# Side-chain swaps in a minibinder for a CRP/FNR family regulator

The target is a CRP/FNR family transcriptional regulator, an anaerobic regulatory protein from Eubacteriales.

Target sequence: MNQIPEHCHHCHVDCLKDVVFLTDLEAPQKAEIMDHAVRQTYRKDEVIFREGDPVTAIYGIHSGKVKLCRYDEEGTEHIIRIFTAGETIWEGLLLEESSYPYSCVCVMEADVCRIRGEDVKKTLTDPAAALQVIHFLSKELLDANNRISLLNVTAPKARLSKFLLQRAEHIRSDVITLRLSDIASSINLRPETVSRKLKELEQEGLVEKIGQSSLRILDPEKLGE

Starting binder sequence: DDDDDDDDWFNDMLQQAYRMLRAMAASGDGDDEIRALIRMAERLMADDDDDELFLEFYRMLRR

Computed backbone of the complex, before any changes:
Amino acid sequence: MNQIPEHCHHCHVDCLKDVVFLTDLEAPQKAEIMDHAVRQTYRKDEVIFREGDPVTAIYGIHSGKVKLCRYDEEGTEHIIRIFTAGETIWEGLLLEESSYPYSCVCVMEADVCRIRGEDVKKTLTDPAAALQVIHFLSKELLDANNRISLLNVTAPKARLSKFLLQRAEHIRSDVITLRLSDIASSINLRPETVSRKLKELEQEGLVEKIGQSSLRILDPEKLGE
Amino acid sequence: DDDDDDDDWFNDMLQQAYRMLRAMAASGDGDDEIRALIRMAERLMADDDDDELFLEFYRMLRR
């Protein structure tokens, strides 16, 4: 998220690096897609799309954080994923008549690029572009499989530990900034349980609280045990 | 209705990859690797519990 000085526009080529499959497209294809892209700033708690809405676009996150979430019959929030800068939200675009299975809500102010689904689909007639999307989907599959594995861990402390490791690897940082409630919603535990297990991990020297909603992983190998 | 929400994410991504692979096989000279990937995706869509099959599928997609 390096800011380019006054000689750059928001939809500049550097902004395209935030949508993985766009970085590998030929320049004319990139330019056409970005001519139709709509960049919008959303406020905290603003909804980008709702569960049940027809899938018509993909979204690239330029800055901020957004979450994909669902609510169960009791109204309890379950967070499927949290996206940050450089990530792309791709849901069901290639499925027939698909609708969003989750709502997308801003955790904080977020700057988001909306790319029309029809523009993405046009690029897929090119075999080289199709391979880039396959590569992107393979990473999505791995992440989804990792989440299934995470939620199968029954011991709360072990599940929390695995979540922290997966998050750190995903954002390529040993510093995780998430509210306690969002951590809890992400791993289907009560906030009180998460709080207690975080204290245990701190006492063991595995993590360090460095701010109100920030922690640092001190020993990733031992945390993974 | 939220049973296995995370299976839904995996299955949605898998089905999209499958559709892409089928389109690649139909539009070009489908090679043996693309056809093998299609079979693996079909097996995974029928039974998504097979972690070894998934990892093999993932590795082949990365090539």
């Amino acid at each position: 998220m390096n800011q380019i000085p006054e000689h750059c526009h928001h939809c500049h080529v550097d902004c395209l690096k935030d949508v993985v499959f766009l970085t590998d497209l030929e320049a004319p294809q990139k330019a056409e897609i970005m001519d139709h892209a709509v960049r919008q700033t959303y406020r905290k708690d603003e909804v980008i799309f709702r569960e049940g809405d027809p899938v018509t676009a993909i979204y690239g996150i330029h800055s901020g954080k957004v979450k994909l979430c669902r609510y169960d019959e009791e109204g309890t929030e379950h967070i499927i994923r949290i996206f940050t800068a450089g990530e792309t939200i791709w849901e069901g675009l290639l499925l027939e008549e698909s609708s969003y299975p989750y709502s997308c809500v801003c955790v904080m102010e977020a700057d988001v690029c909306r790319i029309r689904g029809e523009d993405v689909k046009k690029t897929l007639t090119d075999p080289a572009a199709a391979l880039q999307v396959i590569h992107f989907l393979s990473k999505e599959l791995l992440d989804a499989n990792n989440r299934i594995s995470l939620l199968n861990v029954t011991a709360p402390k072990a599940r929390l530990s695995k979540f922290l490791l997966q998050r750190a690897e995903h954002i390529r940082s040993d510093v995780i900034t998430l509210r306690l409630s969002d951590i809890a919603s992400s791993i289907n535990l009560r906030p009180e349980t998460v709080s207690r297990k975080l204290k245990e991990l701190e006492q063991e020297g595995l993590v360090e609280k460095i701010g109100q909603s920030s922690l640092r992983i001190l020993d990733p190998e031992k945390l993974g045990e | 209705d939220d049973d296995d929400d995370d299976d839904d994410w995996f299955n949605d991504m898998l089905q999209q990859a499958y559709r892409m692979l089928r389109a690649m096989a139909a539009s070009g000279d489908g090679d043996d690797e693309i056809r093998a990937l299609i079979r693996m995706a079909e097996r995974l869509m029928a039974d998504d519990d097979d972690d070894e099959l998934f990892l093999e599928f993932y590795r082949m997609l990365r090539r």

All structures and outcomes here come from computational predictions scored at the binding interface, and none has been measured.

## D8R/M13I

How does the starting binder respond to D8R/M13I, both in its first helix?

Result: The variant is superior by the score and becomes the working design, the base for further swaps. Binder R8 rests against target P101, where D8 only grazed Y102. Binder I13 keeps target E140 and L141 and trades W90 for L137, while binder L14 and F57 also come to touch L141. Fuller hydrophobic packing may explain the gain, though neither swap is tested alone.

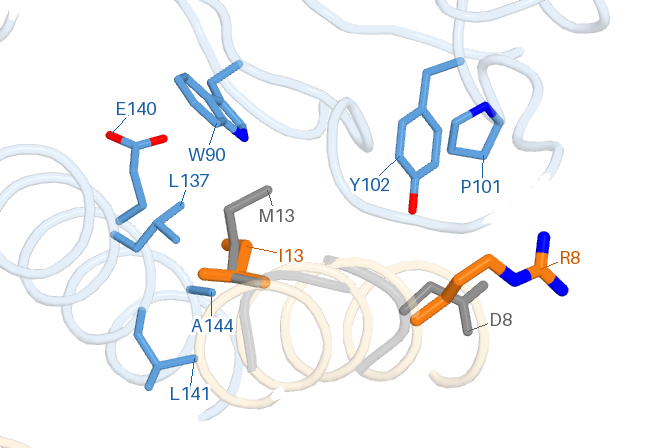
D8R and M13I near target P101, L137 and L141, with old side chains gray, new ones orange and target residues blue. Here and below, any dashes link polar atoms that lie close in one sampled model; the description keeps to bonds found in a majority of the models.

## F10M/R19Y

What happens with F10M/R19Y, also in the first helix?

Result: By the score it is inferior, and the working design stays. Binder M10 touches the same target residues as the phenylalanine: L141, A144, N145 and I148. Y19 leans on target L95, but a neutral ring cannot replace the arginine's salt bridge to target E96. That loss is a plausible cause.

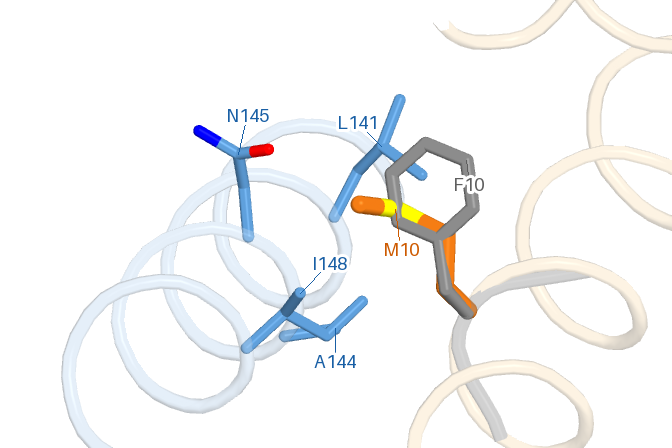
F10M beside target L141, A144, N145 and I148.

## W9M/F54Y

How does W9M/F54Y fare, with one swap in the first helix and one in the third?

Result: The pair is inferior and is dropped. Binder W9 spread across target I80, R81, A144 and R147, whereas the slimmer methionine reaches just I80 and Y102. Y54 keeps the old contacts with target L141, L142 and N145. Binder R19 exchanges its salt bridge for a hydrogen bond to the backbone of target L94. Reduced coverage at position 9 probably contributes.

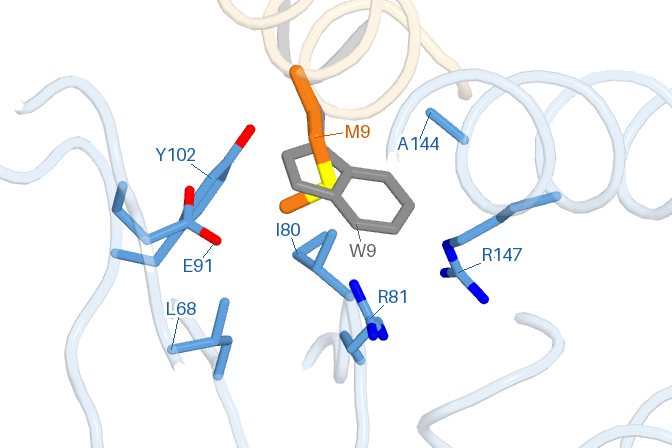
W9M among target I80, R81, Y102, A144 and R147.

## L14Y/A17F

What do two aromatic rings, L14Y/A17F, do in the first helix?

Result: The score rates this variant far inferior, and it is discarded. No reliable placement on the target is predicted. Binder L14 lay against target L141, and A17 just brushed I134 and L137. Two rings may crowd this stretch of target helix, but there are no new contacts to confirm it.

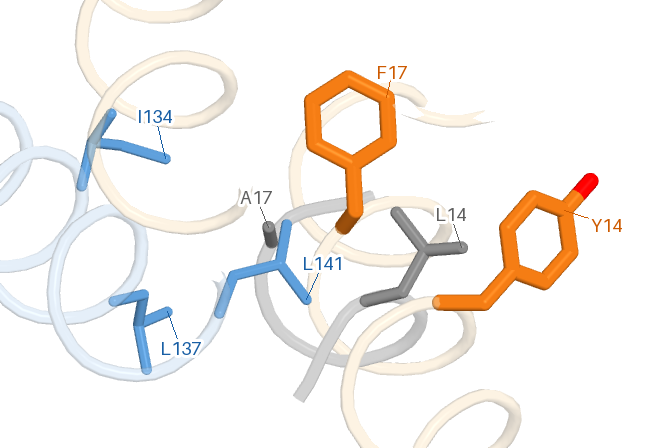
L14Y and A17F laid onto the earlier design's pose, near target I134, L137 and L141.

## F10D/R19I

What follows from F10D/R19I, which adds a negative charge and removes a positive one?

Result: A far inferior score leaves the working design unchanged. The complex cannot be modelled with confidence. Aspartate is short and charged, so it likely suits target L141, A144 and I148 poorly, and isoleucine cannot form a salt bridge with target E96. Either swap could be responsible.

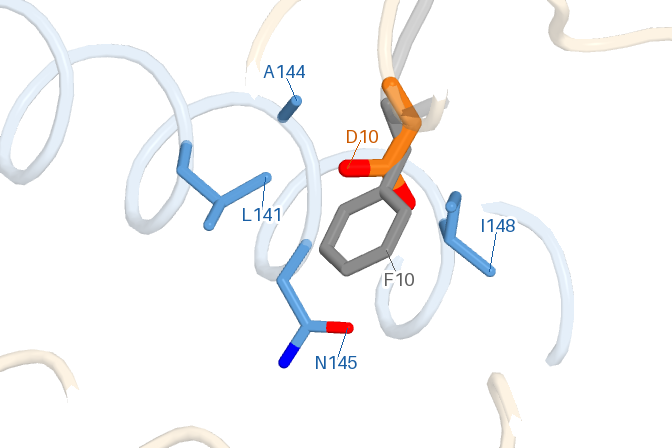
F10D with target L141, A144, N145 and I148.

## Q16R/M20F

How does the binder take Q16R/M20F, one helical turn apart?

Result: This variant is far inferior and is set aside, with no dependable pose. Binder Q16 hydrogen-bonded to target W90 and to the backbone of L93 and L94, an arrangement the longer arginine may not fit. Binder M20 sat among target L94, L124, A130, V133 and I134, where a rigid ring may be harder to accommodate.

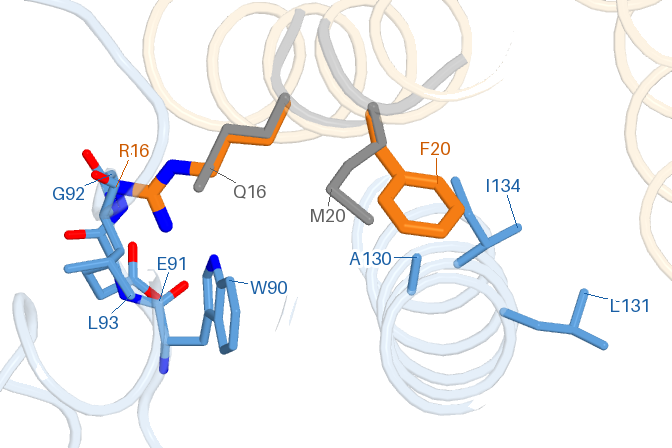
Q16R and M20F laid onto the earlier design's pose, near target W90, L93, A130 and I134.

## D7S/D29N

What is the effect of removing two negative charges with D7S/D29N?

Result: The score is about level, so the swaps are not kept. Binder S7, like the aspartate, only skims target I148. N29, in a binder loop, picks up a contact with target P127. Both positions appear peripheral.

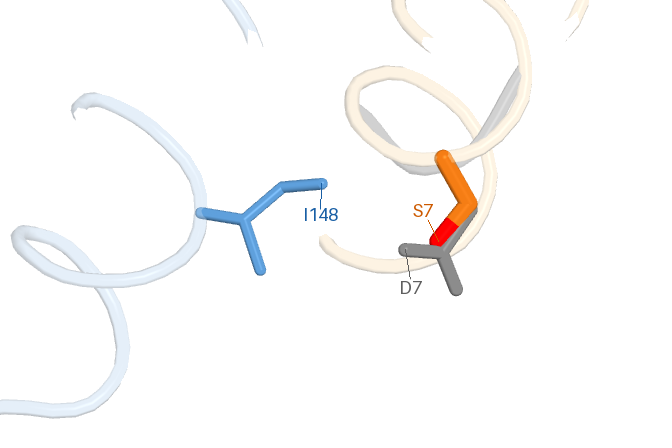
D7S next to target I148.

## D6W/Q16V

How do two hydrophobic replacements, D6W/Q16V, compare with the working design?

Result: They are far inferior by the score and go no further. The prediction finds no convincing arrangement. Tryptophan cannot make binder D6's salt bridge to target R147, and valine's side chain cannot hydrogen-bond to the target's W90–L94 loop. Losing both sets of polar contacts may be too much.

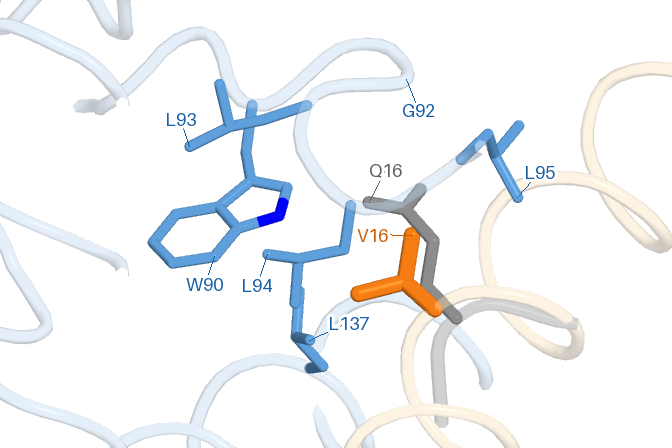
Q16V beside target W90, G92, L93, L94 and L95.

## L14Y/F54W

What comes of enlarging two side chains with L14Y/F54W?

Result: The variant scores as far inferior and is left behind. Its position on the target is uncertain. Binder L14 and F54 both touched target L141, so added bulk could crowd that spot. Both variants containing L14Y lose the pose, which casts suspicion on it without isolating it.

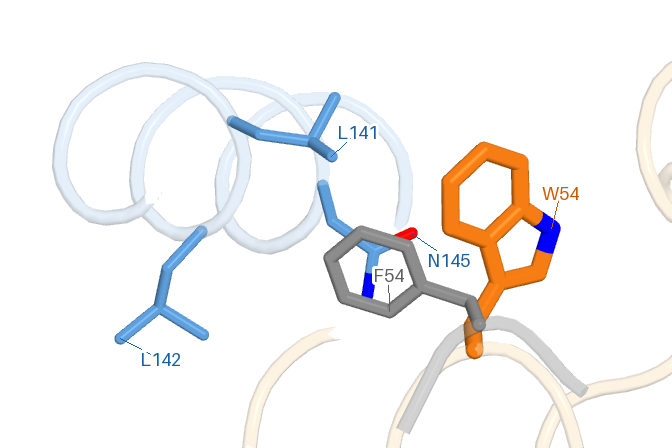
F54W near target L141, L142 and N145.

## I13M/F54R

What if I13M/F54R restores the original methionine and puts arginine in the third helix?

Result: The working design stays, as this variant is far inferior. No trustworthy pose emerges. The starting binder accommodated M13, so F54R is the likelier cause: it brings a charge to where the phenyl ring covered target L141 and L142.

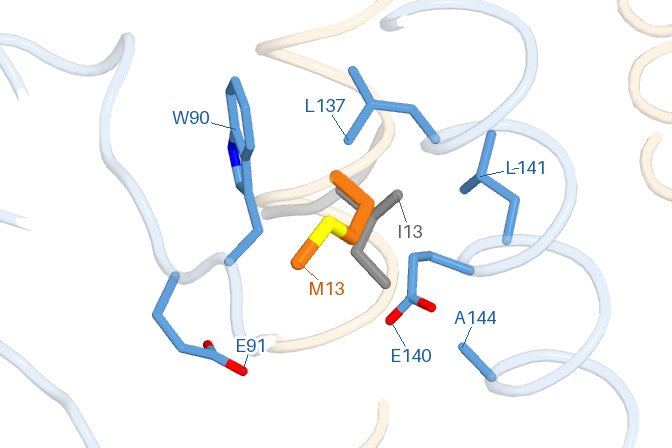
I13M among target W90, L137, E140 and L141.

## M20W/Y58L

How does M20W/Y58L do, with one side chain growing and the other shrinking?

Result: Far inferior by the score, it is not adopted. The binder has no well-defined predicted position. Tryptophan may overfill the hollow between target L94, L124 and I134, while leucine may cover target S138 and L142 less well than binder Y58 did.

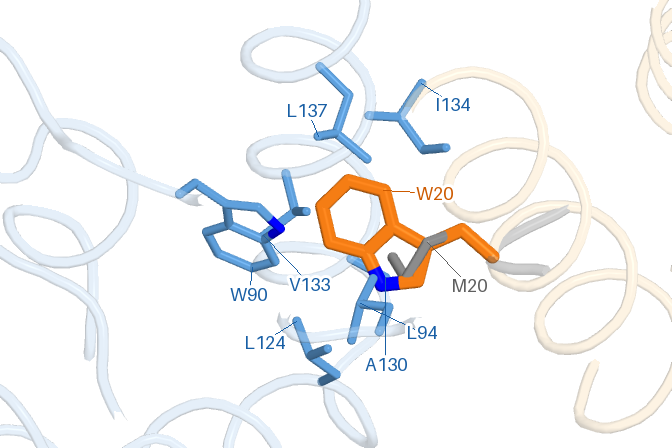
M20W laid onto the earlier design's pose, near target L94, L124, V133 and I134.

## I13E/L21F

What does I13E/L21F bring to the first helix?

Result: It brings a far inferior score and is rejected. The modelled placement is unreliable. Glutamate at binder position 13 would face target L137 and L141 and the like-charged E140, probably an unfavorable setting. The effect of a ring where binder L21 met target I134 cannot be separated from this.

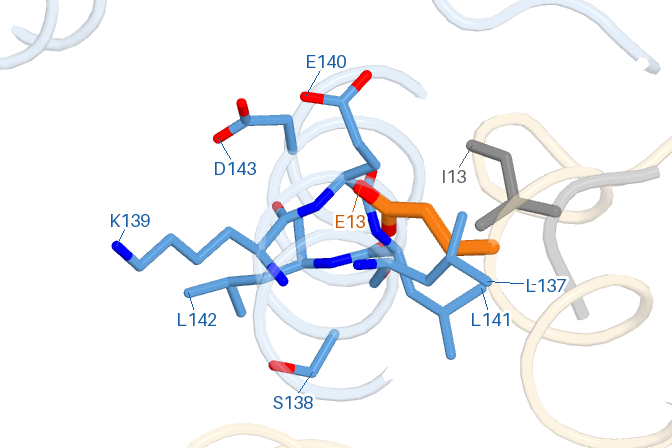
I13E laid onto the earlier design's pose, beside target L137, E140 and L141.

## Q16E/M20V

Where does Q16E/M20V leave the design?

Result: The two designs are roughly equal by the score, and the working design is retained. Binder E16, nearly the same shape as glutamine, preserves the hydrogen bonds to target W90 and the L93 and L94 backbone. V20 touches only target A130 and I134, but binder M24 now reaches A130, perhaps compensating.

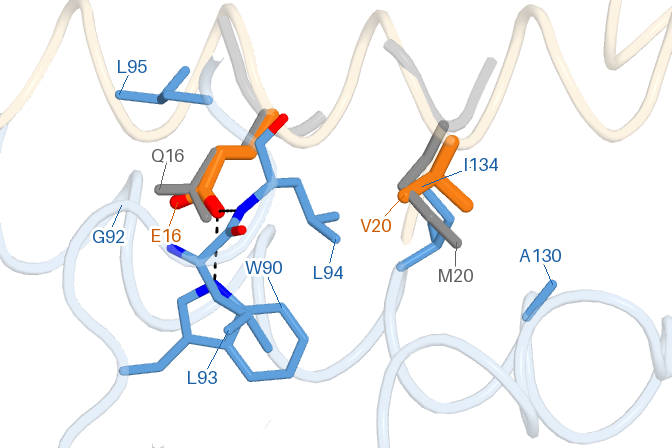
Q16E and M20V with target W90, L93, L94, A130 and I134.

## D6Q/M20L

How do the chemically related replacements D6Q/M20L fare?

Result: This pair is superior by the score and joins the working design. Binder Q6 gives up the salt bridge to target R147, but stays against R147 and L151 and hydrogen-bonds to the backbone of I80. L20 keeps methionine's hydrophobic partners with a less flexible side chain. Binder D5 gains contact with target I80, and M24 with A130. Either swap may supply the benefit.

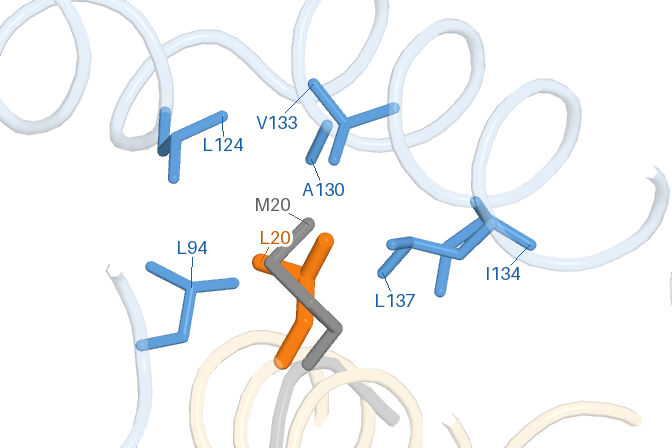
M20L among target L94, L124, A130, V133 and I134.

## W9Y/A17I

What happens when W9Y/A17I changes a ring and enlarges an alanine?

Result: The score favors the variant as superior, and both swaps are carried forward. Binder Y9 keeps target I80, R81 and A144, trades R147 for L68, and hydrogen-bonds to E91, with a backbone hydrogen bond to Y102 as well. I17 settles against target L137 and L141, apparently filling space that alanine left open. Binder Q6 gains a hydrogen bond to target R147. Together these seem to outweigh lost contacts between binder L20 and target A130, and binder L61 and target I134.

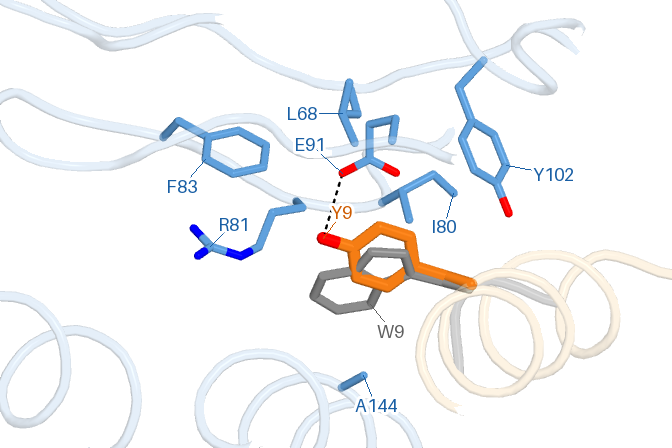
W9Y among target L68, I80, R81, E91 and Y102.

## R19V/F54N

How does the design respond to two smaller side chains, R19V/F54N?

Result: It is inferior by the score, so neither swap is kept. Binder V19 loses the salt bridge to target E96 and only grazes L94. N54 retains target N145 but lets go of L141 and L142, and binder M24 slips off target A130. Both ionic and hydrophobic losses probably count.

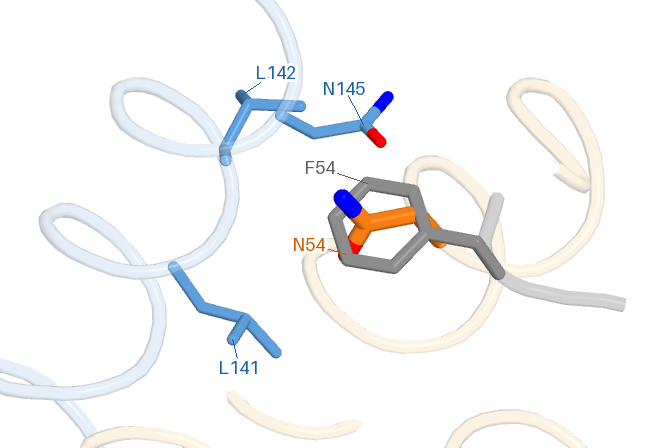
F54N beside target L141, L142 and N145.

## L20F/L61Y

What results from turning two leucines aromatic with L20F/L61Y?

Result: The variant is far inferior and is not taken up. Binder F20 adds target A130 to its partners, and Y61 adds I134 and H135. However, binder F57 loses target L141, Y58 loses S138, and R62 loses its hydrogen bond to the H135 backbone. The added bulk may shift the binder's third helix, so more contacts at the edited sites need not mean a better interface.

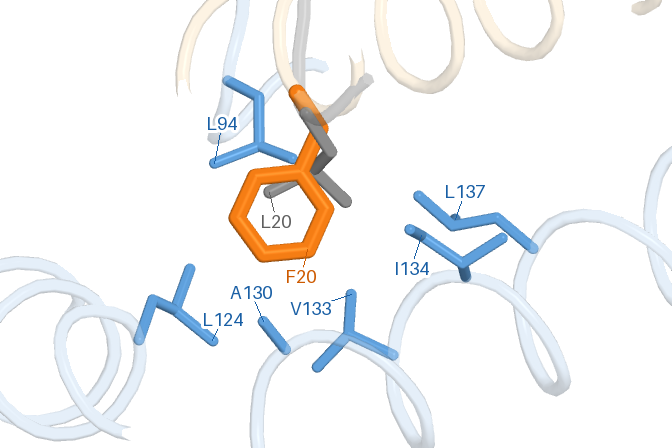
L20F among target L94, L124, A130, V133 and I134.

## F10K/D12N

What do the polar replacements F10K/D12N do?

Result: The score hardly moves, and the working design stands. Binder K10 loses target L141 but lies along A144 and I148 and hydrogen-bonds to N145. Its long carbon chain may partly stand in for the ring. N12 stays against target L95. Elsewhere, binder Y9 loses its hydrogen bond to target E91, while Q6 and R19 gain contacts with target I80 and L95, respectively.

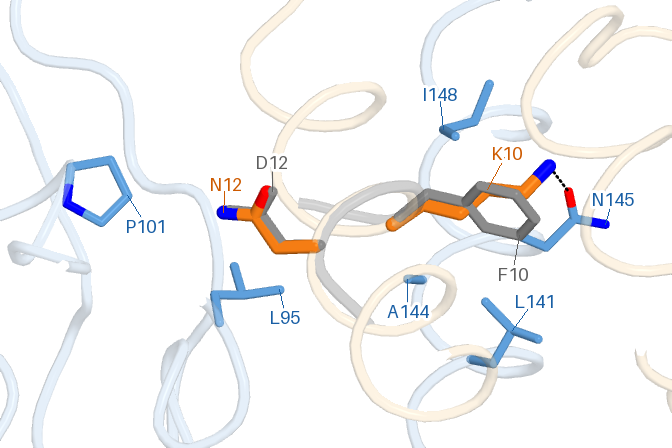
F10K and D12N near target L95, A144, N145 and I148.

## The resulting design

The best design carries D6Q/D8R/W9Y/M13I/A17I/M20L. It is far superior to the start by the score, and its interface is predicted with confidence.

Final binder sequence: DDDDDQDRYFNDILQQIYRLLRAMAASGDGDDEIRALIRMAERLMADDDDDELFLEFYRMLRR

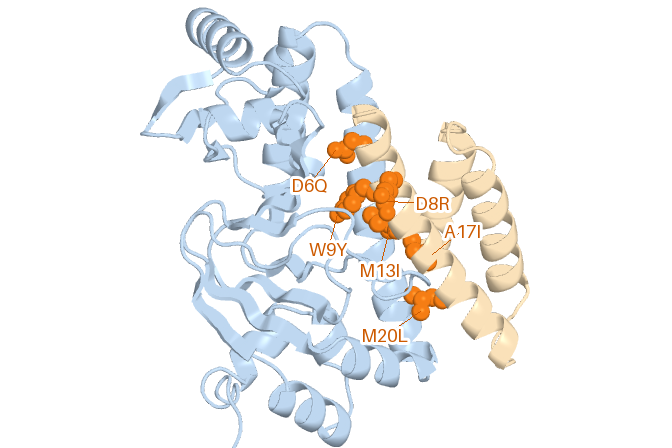
The whole final complex, with the target pale blue, the binder pale orange and side chains that differ from the start as orange spheres.

## What this target wants from a binder

Because the swaps came in pairs, preferences at single positions are inferences. The predictions favor medium-sized aliphatic side chains along the target helix that bears I134, L137 and L141: isoleucine at binder positions 13 and 17, and leucine at 14, 20 and 21. From the binder's third helix, F54, F57, Y58 and L61 extend this cover over target S138, L141 and L142.

Around that core, the predictions favor well-placed polar groups. Binder Y9 combines ring packing with a hydrogen bond to target E91, Q6 engages R147, and R19 pairs with E96. Position 16 suits glutamine or glutamate, which hydrogen-bond to the target's W90–L94 loop. Binder R8 rests on target P101, position 10 accepts phenylalanine or lysine, and positions 7, 12 and 29 seem to tolerate modest polar changes.

The predictions argue against aromatic rings at binder positions 14, 17, 20, 21 and 61, acids at 10 and 13, and arginine or valine at 16. They also disfavor giving up the ring at 9 or replacing R19 or F54.